The starting design was a helical minibinder of 63 residues that had no reliable placement on its target, the protein TusB from Klebsiella pneumoniae. Nothing was measured in the laboratory: every structure and outcome described here was computed.

Target sequence: MLHTLSVSPWHADIAAMLRVMDHGDDLLLLSDGVTAAIAGGRFLEILQSAPITLYVLQDDVDARGLAGQIADSVGRVSYTDFVRLTVKHAGQLAW

Starting design: SPAGEKTRRYKEAAKIFAKALSRIRANNEGGRELAERVLREIRKIVDDEELFKAFEDAFAAAL

Co-folded model of the target and the binder:
């Protein structure tokens, strides 16, 4: 499953996201959701405990001036990589 | 903002792409015609040539 989060993690049902995530799922952070990847942040700690690979859209990070604050452990992806993630998975769930 | 608008447009393109790709993988009858229609819609949304090529290539691989 490809999961996407496009709102601030403060406005998202993170507990619901964690309940449905499974091994081999990817989570792509978009728009305001990129703030969940800030190094040392509470939401990053929570998401890194999940059985998923965490990605952040580079363009949305740059647009917010956050490039220096995003944890090195989070994969930074282009729009082309976003398409590849979509192809990799049979389904998507937007949060 | 221009970046926020671009993200919204490209998320919409990925959504319609994923729906079409899922249908083609389940049943490839009429899949080429569906891919062509969806690519025309994605072209209206996406102006990045590399990204558009990635959508084309993904459909070609499924057909």
């Amino acid at each position: 499953m490809l999961h996407t989060l496009s709102v601030s993690p403060w406005h998202a049902d993170i507990a619901a996201m964690l309940r449905v995530m499974d091994h081999g799922d990817d989570l792509l952070l978009l728009s305001d959701g990129v703030t969940a990847a800030i190094a040392g942040g509470r939401f990053l700690e929570i998401l890194q405990s999940a059985p998923i690979t965490l990605y952040v859209l580079q363009d949305d990070v740059d647009a917010r001036g956050l490039a220096g604050q995003i944890a090195d452990s989070v994969g930074r992806v282009s729009y082309t990589d976003f398409v590849r993630l979509t192809v990799k998975h049979a389904g998507q769930l937007a949060w | 903002s221009p970046a926020g608008e671009k993200t919204r447009r490209y998320k919409e393109a990925a959504k319609i792409f994923a729906k079409a790709l899922s249908r083609i993988r389940a049943n490839n009858e009429g899949g080429r015609e569906l891919a062509e229609r969806v690519l025309r819609e994605i072209r209206k949304i996406v102006d990045d040539e590399e990204l558009f090529k990635a959508f084309e290539d993904a459909f070609a691989a499924a057909l």

## Variant 1: position 7

Thr7, in the binder's first helix, had no dependable target contacts. The mutation Thr7 to Arg ranked higher and gave the new working design. Arg7 lay against target Ala63 and made a backbone hydrogen bond with target Tyr79, so its longer reach probably helped to seat the helix.

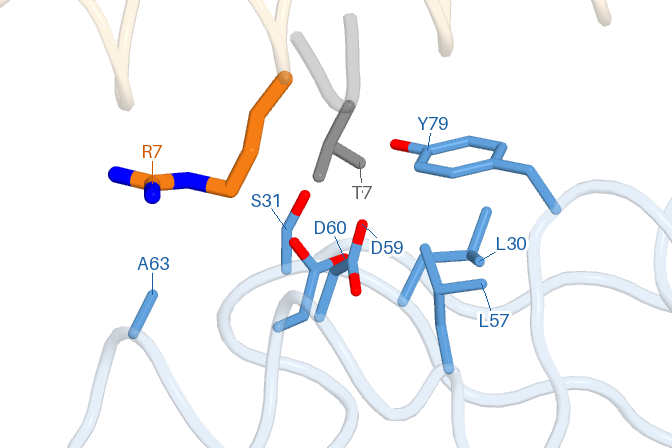
Thr7 to Arg, with the old side chain gray, the new one orange, and target residues including Ala63 and Tyr79 blue. Only one of the repeated predictions is pictured each time, with dashes for its possible hydrogen bonds; some don't hold up in repeat predictions, and the text doesn't count them.

## Variant 2: position 7

Arg7, which touched target Ala63 and Tyr79, was changed to Ile. This variant was a poorer predicted binder, so arginine stayed. Ile7 kept the backbone hydrogen bond but met target Asp59 instead of Ala63. Despite contacts gained elsewhere, a short hydrocarbon may have suited this acidic neighborhood less well.

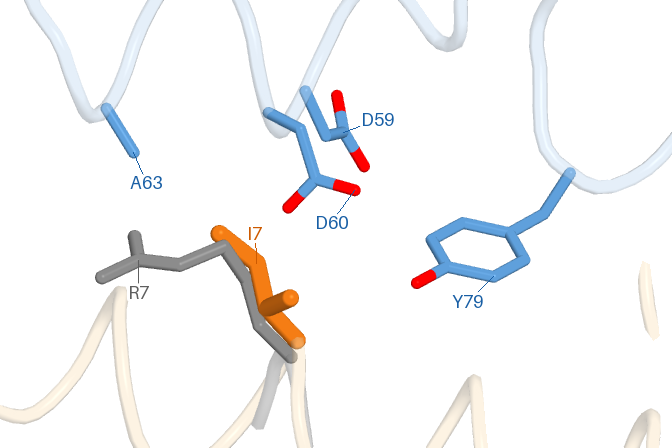
Arg7 to Ile beside target Asp59, Asp60, Ala63 and Tyr79.

## Variant 3: positions 17 and 50

Phe17 to Asp was combined with Glu50 to Ser. Phe17 had covered target Val83, Thr86 and Val87, while Glu50, in the third helix, grazed target Thr80. The pair scored far below the working design and was dropped. The binder lost its defined placement, plausibly because a charge faced a hydrophobic patch, although neither mutation was tested alone.

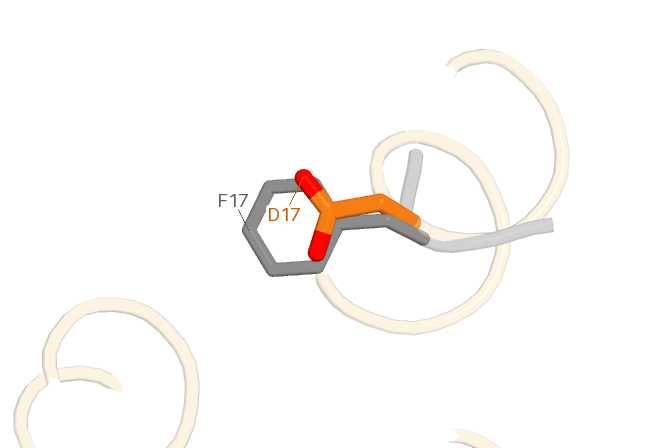
Phe17 to Asp, with the old binder overlaid on the new pose and no target residue near enough to draw.

## Variant 4: position 58

Ala58 to Ile enlarged a third-helix residue that lightly touched target Val83 and Val87. Predicted binding was much weaker, and alanine was retained. No convincing complex formed, suggesting too little room for a branched side chain.

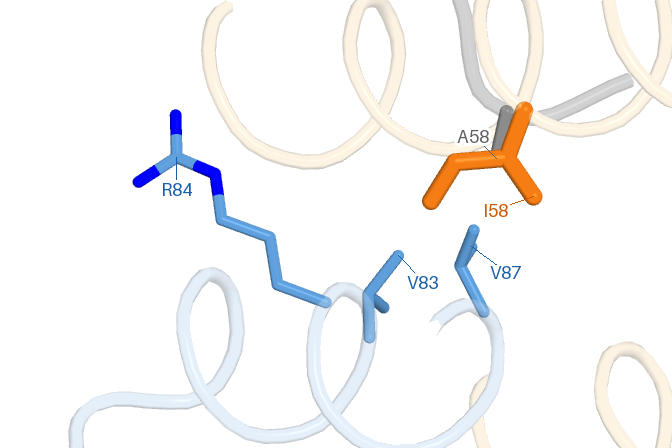
Ala58 to Ile with target Val83, Arg84 and Val87.

## Variant 5: position 21

Leu21 rested on target Thr86 and Val87 and was mutated to Tyr. The variant ranked far lower and was set aside. Its position on the target became uncertain, perhaps because the long, rigid ring could not fit where leucine had.

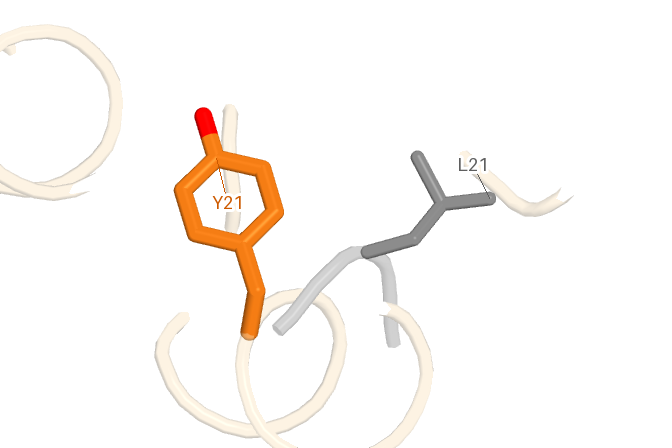
Leu21 to Tyr, with the old binder superimposed on the new pose and no target residue within drawing range.

## Variant 6: positions 11 and 14

Lys11 to Glu and Ala14 to Met were made together. Lys11 had formed a salt bridge with target Asp60 and leaned on Tyr79, while Ala14 touched target Phe82. The result was predicted to bind much more tightly, and both mutations were carried forward.

Met14 spread across target Tyr79, Phe82 and Val83. Glu11 sat near the like charge of Asp60, and binder Phe17 lost contact with target Val87. Filling the hydrophobic patch may have outweighed these apparent costs, but the two mutations' contributions were not separated.

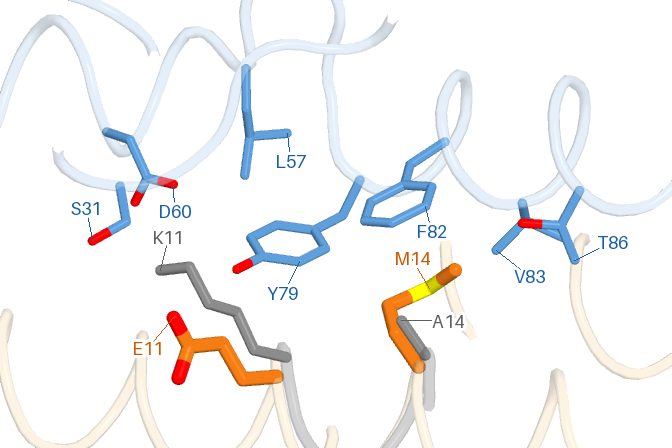
Lys11 to Glu and Ala14 to Met among target residues including Asp60, Tyr79, Phe82 and Val83.

## Variant 7: position 55

In the third helix, Phe55 lay against target Val83 and was changed to Ile. The ranking hardly moved, and phenylalanine stayed. Ile55 also reached Val83, although binder Leu21 lost target Thr86. The contact apparently did not require an aromatic ring.

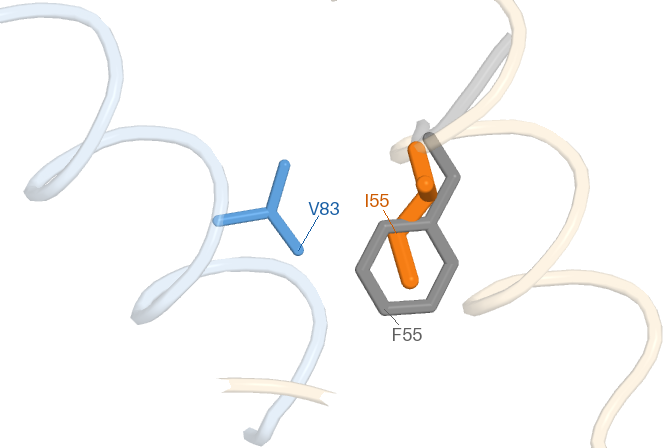
Phe55 to Ile next to target Val83.

## Variant 8: position 17

Phe17 to Tyr added a hydroxyl to the ring lying on target Val83 and Thr86. This variant scored above the working design and replaced it. Tyr17 kept both contacts and hydrogen-bonded to Thr86, a likely benefit where a hydrophobic surface carries a polar group.

Nearby, binder Arg25 exchanged a hydrogen bond to the target backbone at Val87 for bonds at Thr86 and Ala90, and settled against Ala90. Binder Leu21 lost its contacts with Thr86 and Val87.

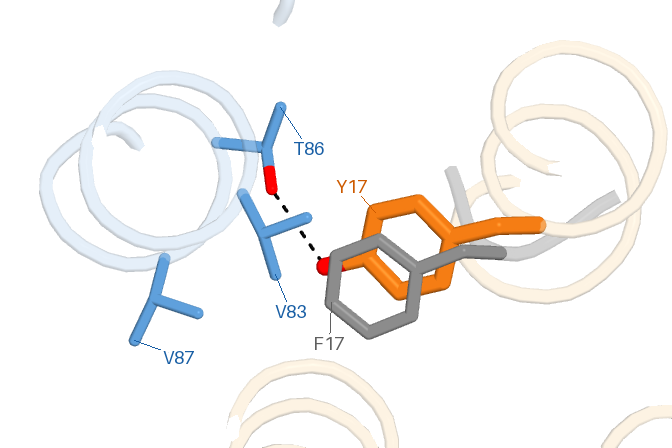
Phe17 to Tyr with target Val83, Thr86 and Val87.

## Variant 9: position 11

Glu11, whose negative charge lay close to target Asp60, was mutated to Ile. The variant was predicted to bind more weakly, so glutamate remained. Ile11 only brushed target Tyr79, while binder Arg7 lost target Ala63 and binder Arg25 lost its hydrogen bond to target Ala90. Charge alone would have suggested a gain, so these indirect losses may have mattered more.

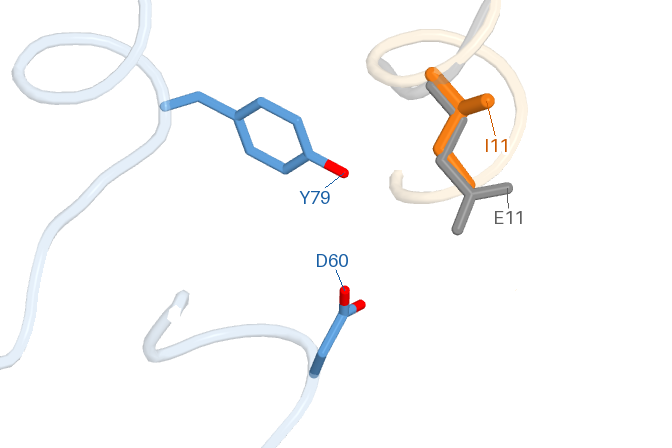
Glu11 to Ile near target Asp60 and Tyr79.

## Variant 10: position 14

Met14 to Asp altered the residue spanning target Tyr79, Phe82 and Val83. It gave a far poorer predicted binder and was discarded. No reliable interface remained, probably because aspartate was too short to fill the patch and its charge was costly to bury.

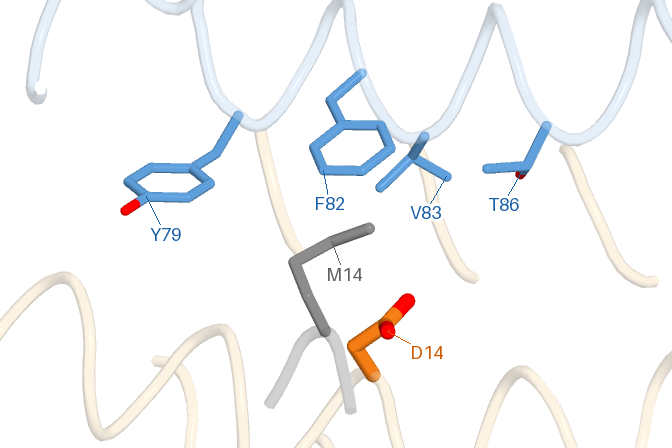
Met14 to Asp with target Tyr79, Phe82, Val83 and Thr86.

## Variant 11: position 18

Ala18, which made no consistent contact with the target, was changed to Leu. The variant ranked higher and became the working design. Leu18 reached target Thr86, and the larger side chain probably extended the packing surface one helical turn beyond Met14.

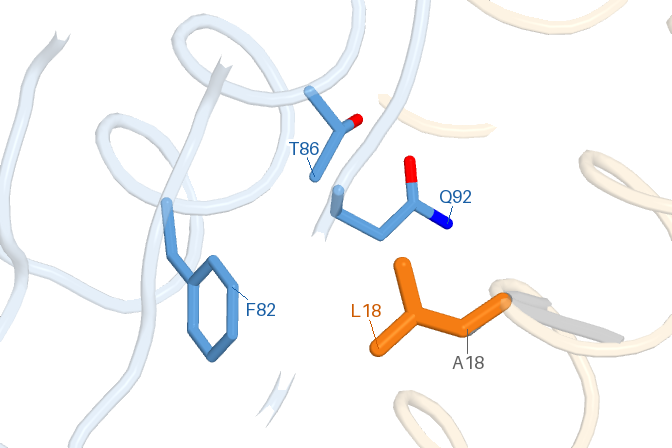
Ala18 to Leu beside target Phe82, Thr86 and Gln92.

## Variant 12: position 6

Lys6 to Arg preserved the charge of a residue with no regular partner on the target. Predicted binding was essentially unchanged, and lysine was kept. Arg6 grazed target Asp59, apparently too lightly to matter.

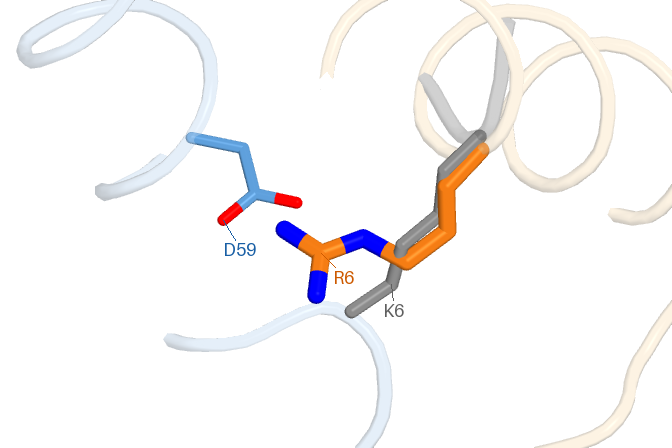
Lys6 to Arg near target Asp59.

## Variant 13: positions 10 and 11

Tyr10 to His was paired with Glu11 to Gln. Tyr10 had rested on target Tyr79, and Glu11 lay near target Asp60. The pair scored about level with the working design and was not adopted. His10 maintained the ring contact, Gln11 skimmed Asp60 and Tyr79, and binder Ala54 gained target Thr80. Unless the mutations offset each other, removing the like charge brought little benefit.

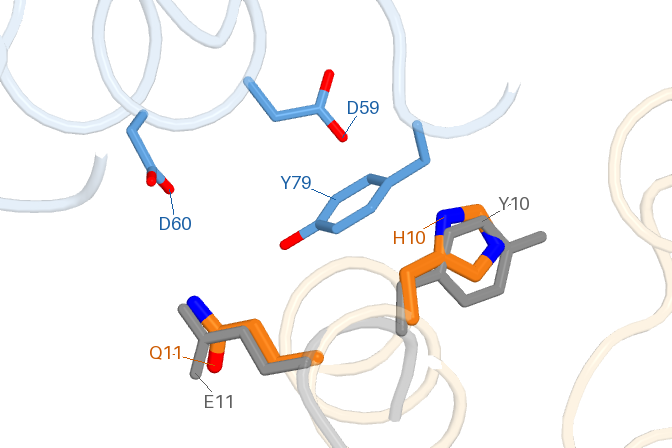
Tyr10 to His and Glu11 to Gln with target Asp59, Asp60 and Tyr79.

## Variant 14: position 25

Arg25 hydrogen-bonded to the target backbone at Thr86, His89 and Ala90 and lay against Ala90. Mutating Arg25 to Leu left the ranking about the same, and arginine stayed. Leu25 retained only a glancing contact with Ala90. The lost bonds may have contributed little because water can satisfy exposed backbone groups.

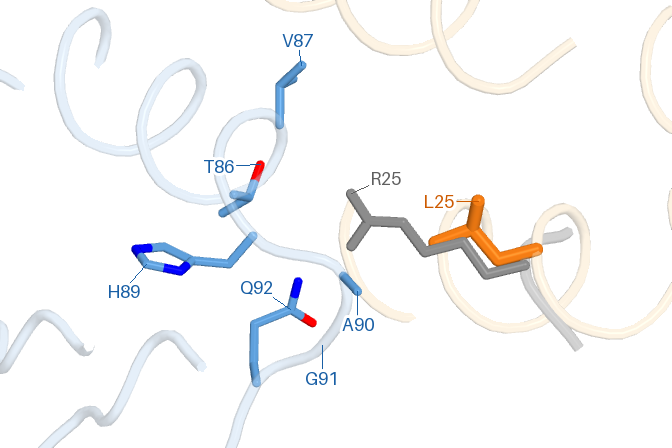
Arg25 to Leu alongside target residues including Thr86, His89 and Ala90.

## Variant 15: position 50

Glu50 to Asp shortened a side chain that touched target Thr80 and formed a salt bridge with target Arg84. The variant was a comparable predicted binder and was not carried forward. Asp50 lost the bridge and scarcely reached Thr80, but a new backbone hydrogen bond between binder Leu51 and Thr80 may have compensated.

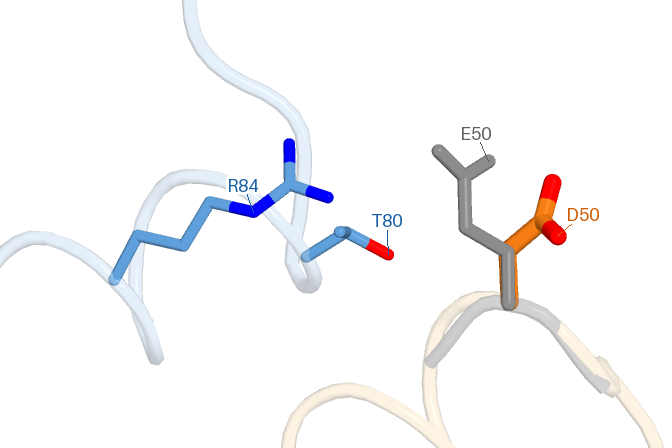
Glu50 to Asp with target Thr80 and Arg84.

## The final design

Variant 11 was the best overall and ranked far above the start, with a confidently predicted interface. It carried Thr7 to Arg, Lys11 to Glu, Ala14 to Met, Phe17 to Tyr and Ala18 to Leu, all in the first helix.

Final design: SPAGEKRRRYEEAMKIYLKALSRIRANNEGGRELAERVLREIRKIVDDEELFKAFEDAFAAAL

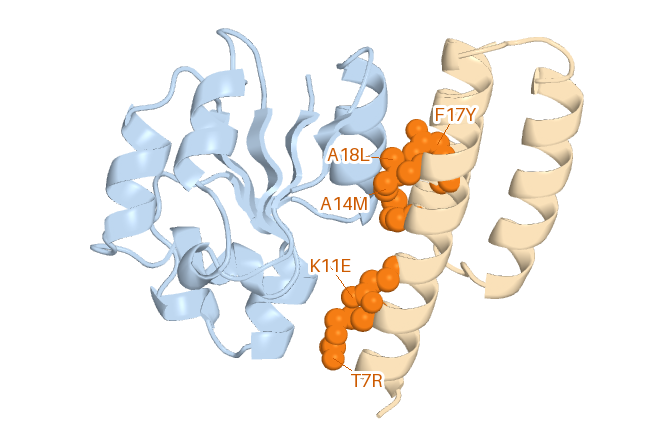
The final complex, with the target pale blue, the binder pale orange and side chains that differ from the start as orange spheres.

The predictions favored a binder that covered the target helix bearing Tyr79, Phe82, Val83 and Thr86. On the binder's first helix, this meant a long hydrophobic residue such as Met at 14, an aromatic ring able to hydrogen-bond at 17, and Leu at 18. Arg was preferred at 7, beside target Asp59 and Ala63, and Glu ranked above Ile at 11. A ring at 10 met target Tyr79, while Leu51, Ala54 and Phe55 added hydrophobic packing from the third helix.

Binder positions 6, 25, 50 and 55 tolerated the substitutions tried, even where hydrogen bonds or a salt bridge were lost. The predictions argued against a negative charge on the hydrophobic face, at 14 and probably at 17, and against the added bulk of Tyr at 21 or Ile at 58.